User: The target is glutathione peroxidase, an enzyme that reduces peroxides.

Target sequence: MYGRYSRLTSALYPCSTMAISVSSVSVTTPDGSSKSLGDYAGKVLLIVNVASRCGFTKQYAGLQALNEAYAAKGLAVLGFPCNDFGAQEPGSLDEIKSFCSTTYGADFELFEKVHAKGSTTEPYTTLNQMDPAGDVEWNFEKFLVGKDGTVIARFKSGVTPEDLKSAIEAALAD

Starting minibinder: MTKEEIIEDIKFLLADLEYLEKLIKNPEKQKKYYTPGGSVRKNIITNLKYSIERLKEIIEKIKKLK

Modelled complex:
């Protein structure tokens, strides 16, 4: 088949940019322990800042659908609760997990609460370097990470999980 | 369901609408979207759709107070 290699975003970025990697980024799991995102090597990651009290919270169902459809093919959906936007994630992690499970049937991975703007915490200190560099602007922004830990793309909140199927499939095929 | 819970829902809806206002007022600040399936227009429409649905839900909750 074709001998040309292309990234999903190459047509939108006419100049080469330095790759942003999450391979050495550590995040905090719900039990307070540290986990390296490098532990996901070989998987495609969908990293999302989530909230339980946002109008976009209905996207949990779509995120779970992606998890169910693609986990066996190597997708990991990683949810990072974040209270930075409209104070829409005030709850404890246990309350957040209960809400996701009972309301949307969501069982994709959830991490400790983070900051995605201003004084950021990981993974957003790293992810926010992805072109166009800058803070996350609202709840449910998405970052797609390739199998080698390189950030492929960032997507605004209004890009729904359903909209991401072709991008995820392309990343899984690489 | 309490009045305080409904007020909290309205505050969250207000935050969503303030974000929508930013999207509409300052499209240059949106930066070009980076995926084939997304756009500034789509982000605006999705936010508006969810805000309308949220408002309908709040109205139903208010009806149950009376």
């Amino acid at each position: 088949m074709y001998g040309r290699y292309s990234r999903l975003t190459s047509a939108l970025y006419p100049c080469s940019t330095m790759a942003i990697s999450v391979s050495s980024v550590s995040v905090t799991t719900p039990d307070g322990s540290s986990k390296s995102l490098g532990d996901y090597a070989g998987k495609v990651l969908l990293i999302v800042n989530v909230a339980s009290r946002c109008g976009f919270t209905k996207q949990y169902a779509g995120l779970q659908a992606l998890n169910e459809a693609y986990a066996a093919k190597g997708l990991a959906v990683l949810g990072f609760p974040c209270n930075d936007f409209g104070a829409q994630e005030p709850g404890s992690l246990d309350e957040i997990k209960s809400f996701c499970s009972t309301t949307y049937g969501a069982d994709f991975e959830l991490f400790e609460k983070v900051h995605a703007k201003g004084s950021t915490t990981e993974p957003y200190t790293t992810l926010n370097q992805m072109d166009p560099a800058g803070d996350v602007e609202w709840n449910f922004e998405k970052f797609l990470v390739g199998k080698d830990g390189t950030v492929i793309a960032r997507f605004k909140s209004g890009v729904t999980p359903e909209d991401l199927k072709s991008a995820i499939e392309a990343a899984l095929a690489d | 369901m309490t009045k305080e819970e409904i007020i909290e829902d309205i505050k969250f809806l207000l935050a969503d609408l303030e974000y929508l206002e930013k999207l509409i007022k300052n499209p240059e600040k949106q930066k070009k979207y980076y995926t084939p399936g997304g756009s500034v227009r789509k982000n605006i429409i999705t936010n508006l759709k969810y805000s309308i649905e949220r408002l309908k839900e709040i109205i139903e909750k208010i009806k149950k107070l009376k």

What is the site like?

Advisor: It spans the target's Arg53 to Gln59, loops around Gln88 and Trp138, and the stretch from Arg154 to Asp163. All structures and binding outcomes here are computed, not measured. Each step makes substitutions in the best binder so far, the parent sequence.

User: Summarise the effect of leucine in place of Tyr19 and serine in place of Asn43.

Advisor: Reduced binding is predicted, with no reliable pose. In the parent, Tyr19 rests against target Trp138 and Asn43 hydrogen-bonds to the backbone of target Gly158. Shortening either could loosen the fit.

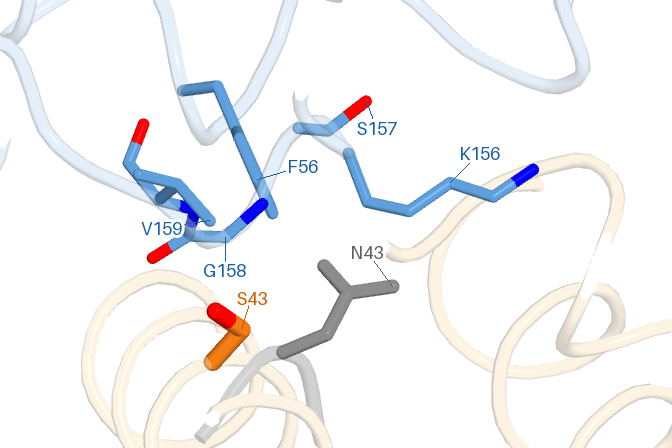
Serine in place of Asn43, overlaid on the parent's pose near target Gly158, with the old side chain gray, the new orange and target residues blue. Throughout, dashed lines are the polar contacts of just the one model drawn; the text follows the consensus of the predictions, so the two can differ.

User: What happens with histidine in place of Gln30 and tryptophan in place of Arg54?

Advisor: Predicted binding improves, and both are kept. His30 hydrogen-bonds to target Glu137, which glutamine only grazed. Trp54 gives up a backbone hydrogen bond to target Arg53 but covers target Arg53, Cys54 and Gly55. Removing a positive charge beside that arginine plausibly helps too.

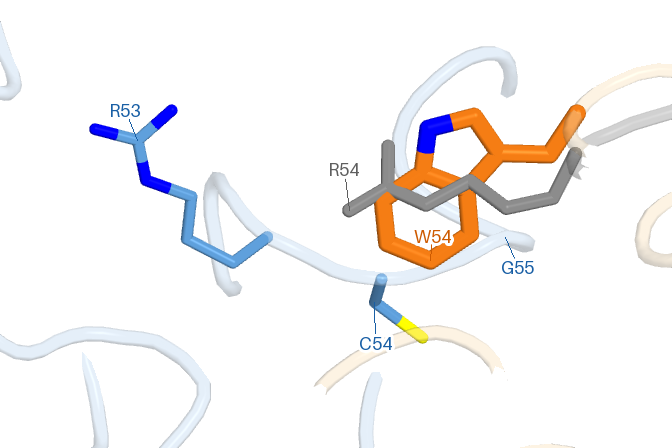
Tryptophan in place of Arg54, with target Arg53, Cys54 and Gly55.

User: Should tyrosine in place of Asp9 and phenylalanine in place of Asn43 help?

Advisor: No, expect a large decline, with no dependable pose. Asp9 only brushes target Arg53 in this parent. A ring at 43 cannot make asparagine's hydrogen bond and may crowd target Gly158.

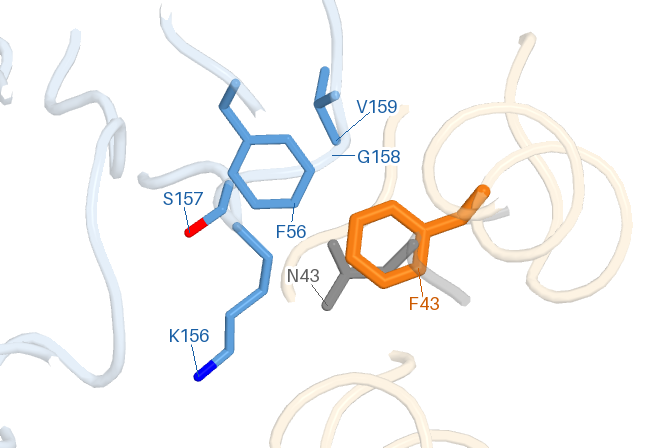
Phenylalanine in place of Asn43, with target Lys156 to Val159.

User: Summarise histidine in place of Phe12 with isoleucine in place of Tyr19.

Advisor: Greatly reduced binding is predicted, and placement is uncertain. Phe12 lies against target Arg53 and Gln88, and Tyr19 against target Trp138. Both contacts are altered, so neither can be singled out.

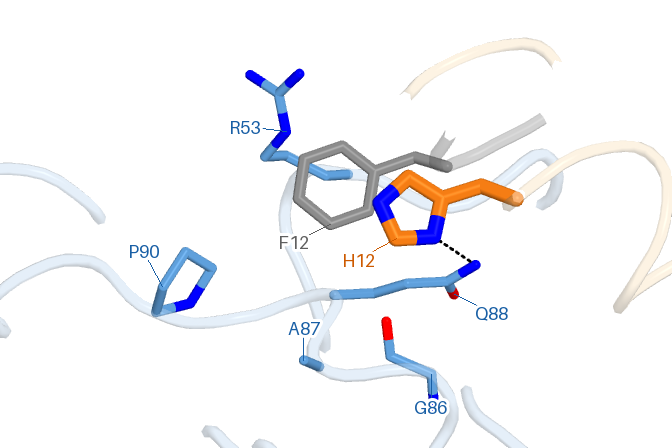
Histidine in place of Phe12, with target Arg53 and Gln88.

User: What happens with glutamate in place of Phe12 and valine in place of Tyr50?

Advisor: Predicted binding deteriorates sharply, leaving no trustworthy pose. This removes the binder's rings from target Arg53 and Gln88 and from target Gly55, Phe56 and Gln59, probably sacrificing broad, flat contact.

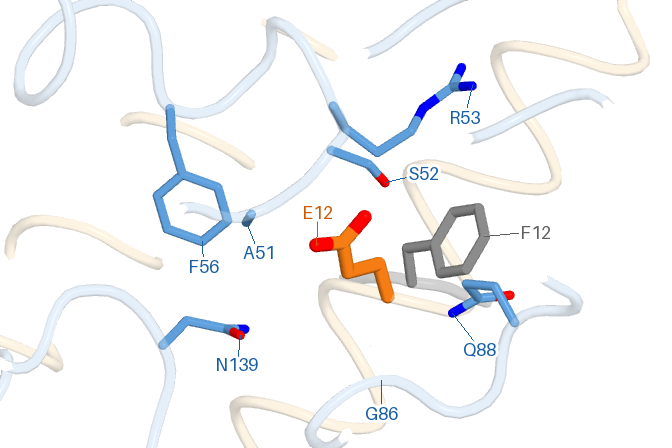
Glutamate in place of Phe12, with target Arg53, Phe56 and Gln88.

User: Should we expect gains from leucine in place of Phe12 and phenylalanine in place of Tyr50?

Advisor: No, expect a decline, again without a settled pose. Leucine may fit target Arg53 and Gln88 less well than a ring, or the hydroxyl at 50 may matter.

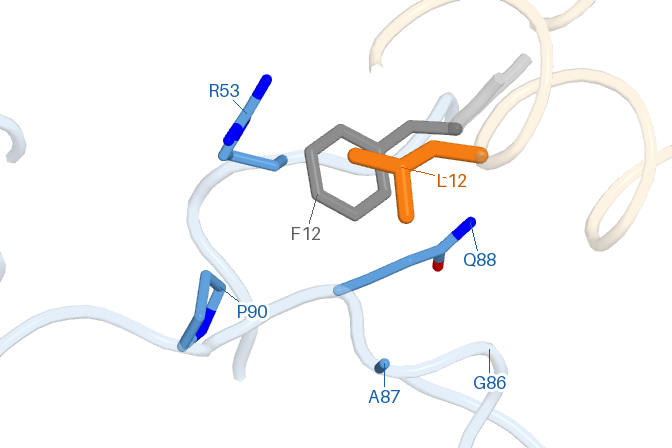
Leucine in place of Phe12, with target Arg53 and Gln88.

User: Summarise proline in place of Asn43 with phenylalanine in place of Tyr50.

Advisor: Reduced binding is predicted. Phe50 keeps tyrosine's packing and adds target Lys58, but the binder's residues 43 and 46 both lose their hydrogen bonds to target Gly158. That points toward proline, without proving it.

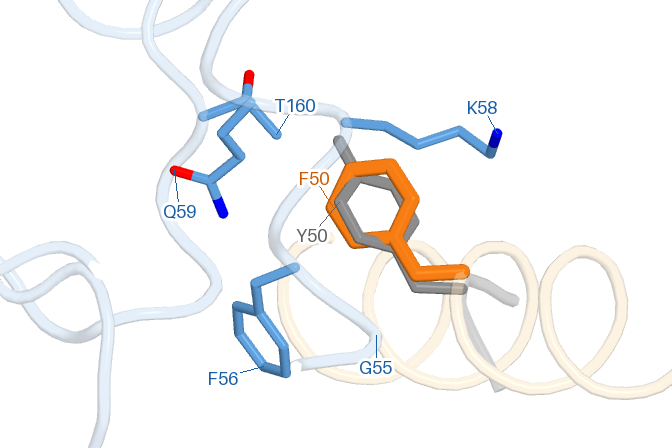
Phenylalanine in place of Tyr50, with target Gly55, Phe56, Lys58 and Gln59.

User: What happens with glutamate in place of both Lys31 and Lys56?

Advisor: Predicted binding improves, and both carry forward. Neither position touches the target steadily, before or after. Binder Lys42 gains contact with target Gly158, but the contacts offer little explanation.

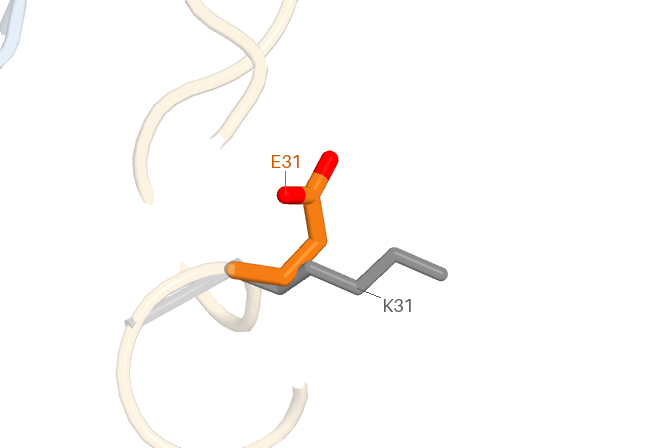
Glutamate in place of Lys31, with no target residue close enough to draw.

User: Would serine in place of both Gly38 and Tyr50 improve the binder?

Advisor: No, expect a decline. Ser50 hydrogen-bonds to the backbone of target Gly55 but no longer reaches target Gln59, perhaps a poor trade for a ring. Ser38 loses glycine's faint contact with target Lys156 and Val159.

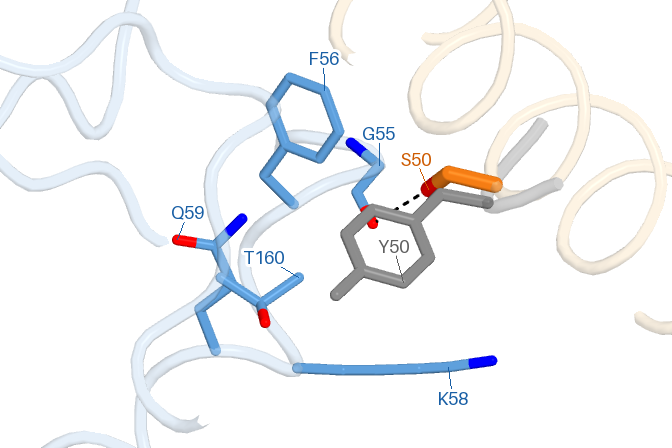
Serine in place of Tyr50, with target Gly55, Phe56 and Gln59.

User: Summarise serine in place of Gly38 with lysine in place of Ile44.

Advisor: Reduced binding is predicted. Position 38 still only skims the target and 44 has no steady contact either way. The cause may lie in the binder's own fold, such as a loop that prefers glycine.

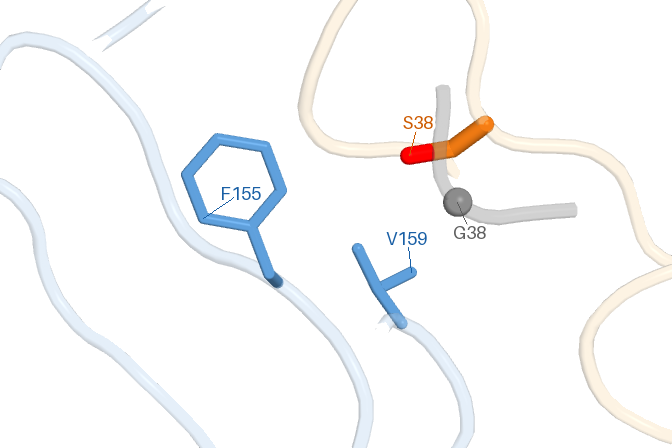
Serine in place of Gly38, with target Phe155 and Val159.

User: What happens with lysine in place of Gly37 and aspartate in place of Asn43?

Advisor: Predicted binding improves, and both join the parent sequence. Asp43 keeps the hydrogen bond to target Gly158 and adds a salt bridge to target Lys156, which binder Tyr19 now also hydrogen-bonds. Lys37 has no steady contact, so aspartate is the likelier contributor.

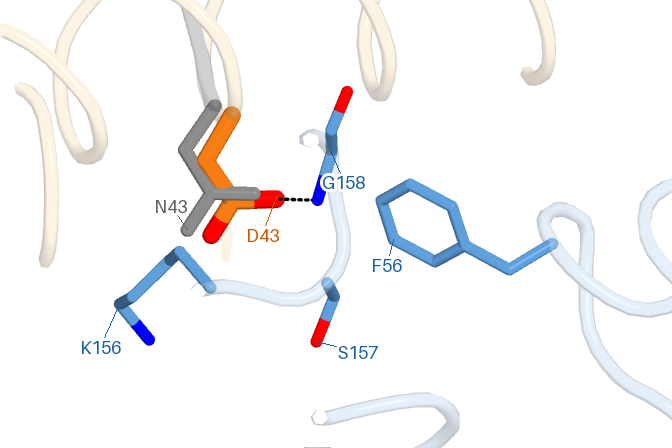
Aspartate in place of Asn43, with target Lys156, Ser157 and Gly158.

User: Should glutamine in place of both Glu8 and Asp43 help?

Advisor: No, expect a large decline. Salt bridges vanish between Glu8 and target Arg53 and between Asp43 and target Lys156. Gln43 touches more of the target, but apparently cannot compensate.

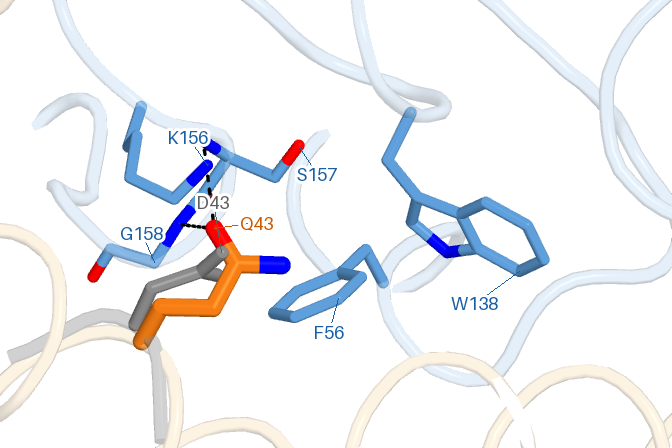
Glutamine in place of Asp43, with target Phe56 and Lys156 to Gly158.

User: Summarise threonine in place of Ser39 with aspartate in place of Glu53.

Advisor: Essentially unaltered binding is predicted, so the parent stays. Thr39 gains packing against target Lys156. The shorter Asp53 loses the salt bridge to target Lys58, but binder Glu57 forms one, possibly offsetting the loss.

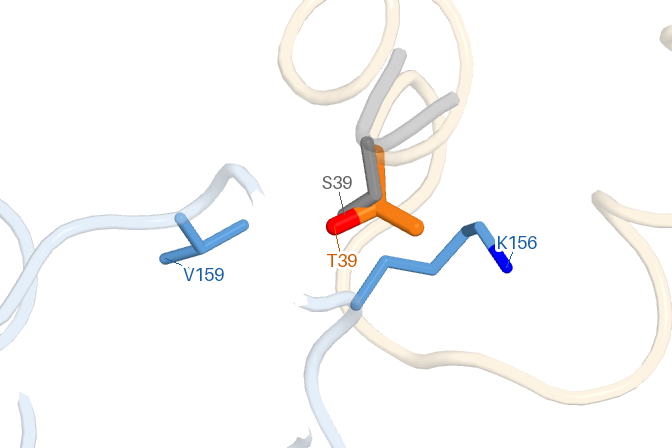
Threonine in place of Ser39, with target Lys156 and Val159.

User: What happens with aspartate in place of Glu5 and phenylalanine in place of Trp54?

Advisor: Predicted binding deteriorates. Position 5 has no steady contact either way. Phe54 still covers target Cys54 and Gly55 but misses target Arg53, suggesting that tryptophan's larger ring is useful in this parent.

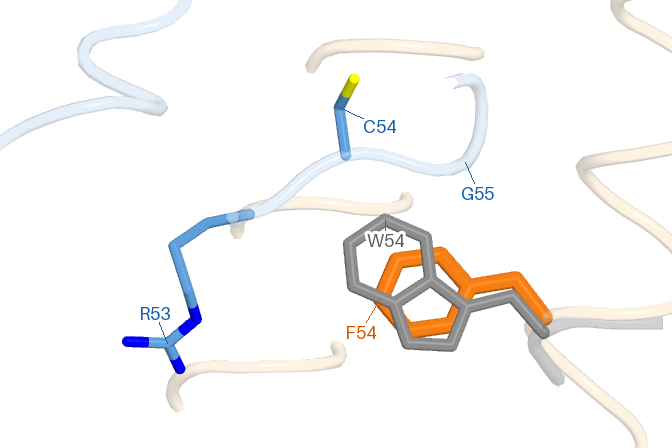
Phenylalanine in place of Trp54, with target Arg53, Cys54 and Gly55.

User: Should we expect improvement from glutamate in place of both Lys42 and Asp43?

Advisor: No, expect a decline. Glu42 loses lysine's packing and its salt bridge to target Asp163, which it would tend to repel. Glu43 keeps the negative charge but not the bridge to target Lys156, so length seems to matter too.

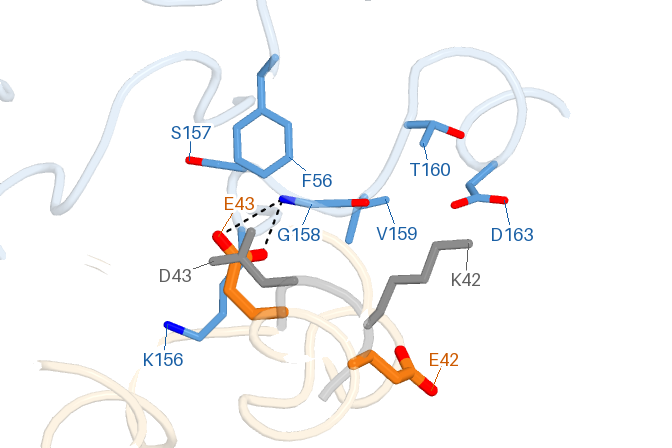
Glutamate in place of Lys42 and Asp43, with target Lys156, Gly158 and Asp163.

User: Summarise leucine in place of Ala15 with asparagine in place of Asp43.

Advisor: Greatly reduced binding is predicted. Asn43 keeps the hydrogen bond to target Gly158, but its salt bridge to target Lys156 goes, as does binder Tyr19's bond there. Leu15 presses on target Gly86, where its bulk may also cost something.

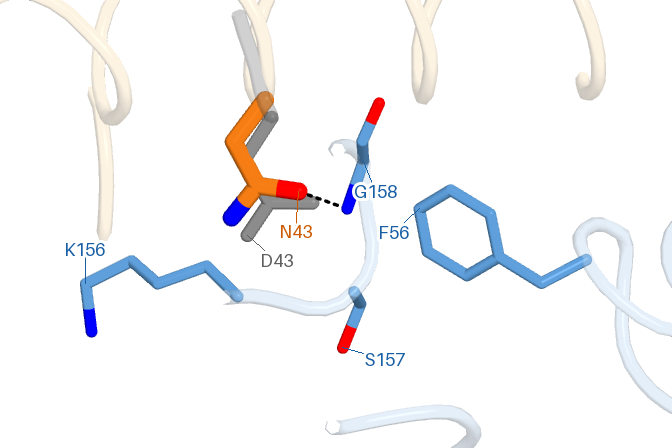
Asparagine in place of Asp43, with target Lys156, Ser157 and Gly158.

User: What happens with valine in place of Tyr33 and phenylalanine in place of Tyr34?

Advisor: Predicted binding stays about level, and neither is kept. Val33 largely withdraws from target Pro132 to Gly134. Phe34 loses a hydrogen bond to target Glu141 but still lies along target Arg154 to Lys156. The lost contacts appear dispensable.

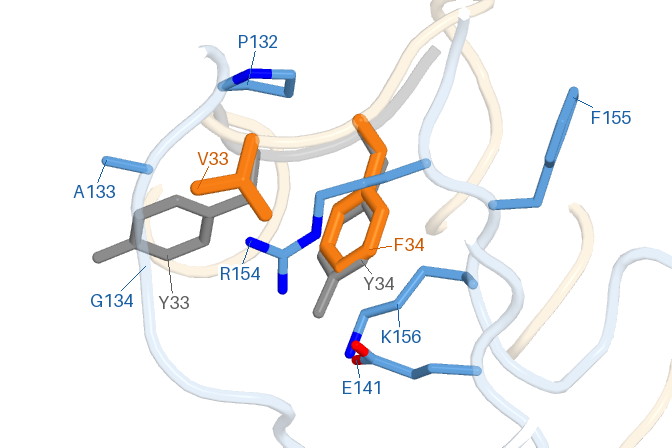
Valine in place of Tyr33 and phenylalanine in place of Tyr34, with target Pro132, Glu141 and Arg154 to Lys156.

User: Would histidine in place of Phe12 and methionine in place of Leu23 help?

Advisor: Yes, improvement is expected, and both are kept. His12 preserves the packing on target Arg53 and Gln88, while Met23, like leucine, only grazes target Lys156. Binder Tyr34 gains hydrogen bonds to target Glu137 and Lys156, yet the salt bridges from binder Glu8, Asp9 and Asp43 disappear, so the gain is hard to explain. Histidine's earlier decline may reflect the accompanying Ile19, though the parent also differed.

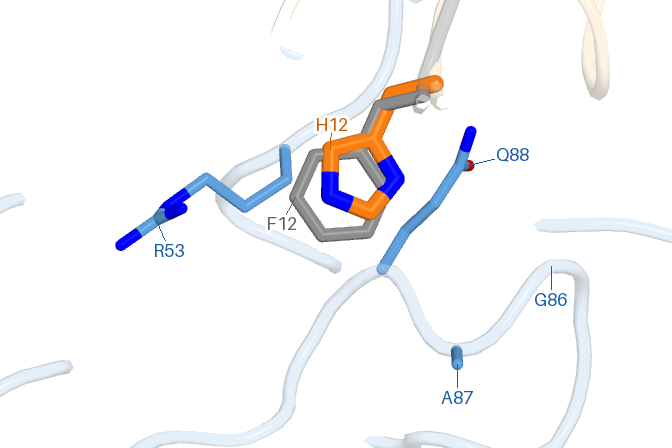
Histidine in place of Phe12, with target Arg53, Gly86, Ala87 and Gln88.

User: Summarise isoleucine in place of Val40 with glutamate in place of Lys42.

Advisor: Greatly reduced binding is predicted, and the binder shifts. Ile40 loses valine's contact with target Lys156, Glu42 loses the bridge to target Asp163, and binder His30 leaves target Glu137. Both variants carrying Glu42 decline, which implicates charge reversal without isolating it.

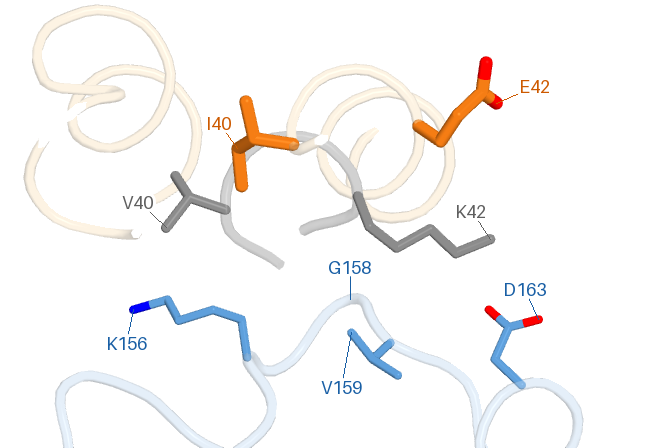
Isoleucine in place of Val40 and glutamate in place of Lys42, with target Lys156, Val159 and Asp163.

User: Which design is best overall, and what does this target want?

Advisor: The current parent, predicted to bind far better than the start, with a confidently modelled interface. It carries His12, Met23, His30, Glu31, Lys37, Asp43, Trp54 and Glu56.

Final sequence: MTKEEIIEDIKHLLADLEYLEKMIKNPEKHEKYYTPKGSVRKDIITNLKYSIEWLEEIIEKIKKLK

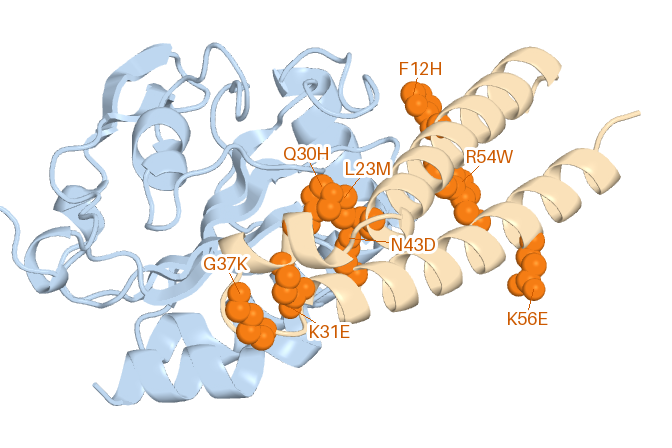
The final complex, target pale blue and binder pale orange, with side chains that differ from the start as orange spheres.

The predictions favor rings at four binder positions: histidine or phenylalanine at 12 against target Arg53 and Gln88, tyrosine at 19 against target Trp138, tyrosine at 50 over target Gly55 to Gln59, and tryptophan at 54 over target Cys54 and Gly55.

They also favor well-placed polar groups: aspartate at 43 beside target Lys156 and Gly158, lysine at 42 facing target Asp163, and histidine at 30 facing target Glu137. Binder Asp16 and Thr46, never substituted, hydrogen-bond to the target backbone at Gly55 and Gly158, while positions 33 and 34 appear more tolerant.

The predictions argue against replacing those four rings with non-aromatic side chains, putting an acid at 42, lengthening or neutralising Asp43, and putting serine at 38. Since substitutions came in pairs, each preference remains an inference.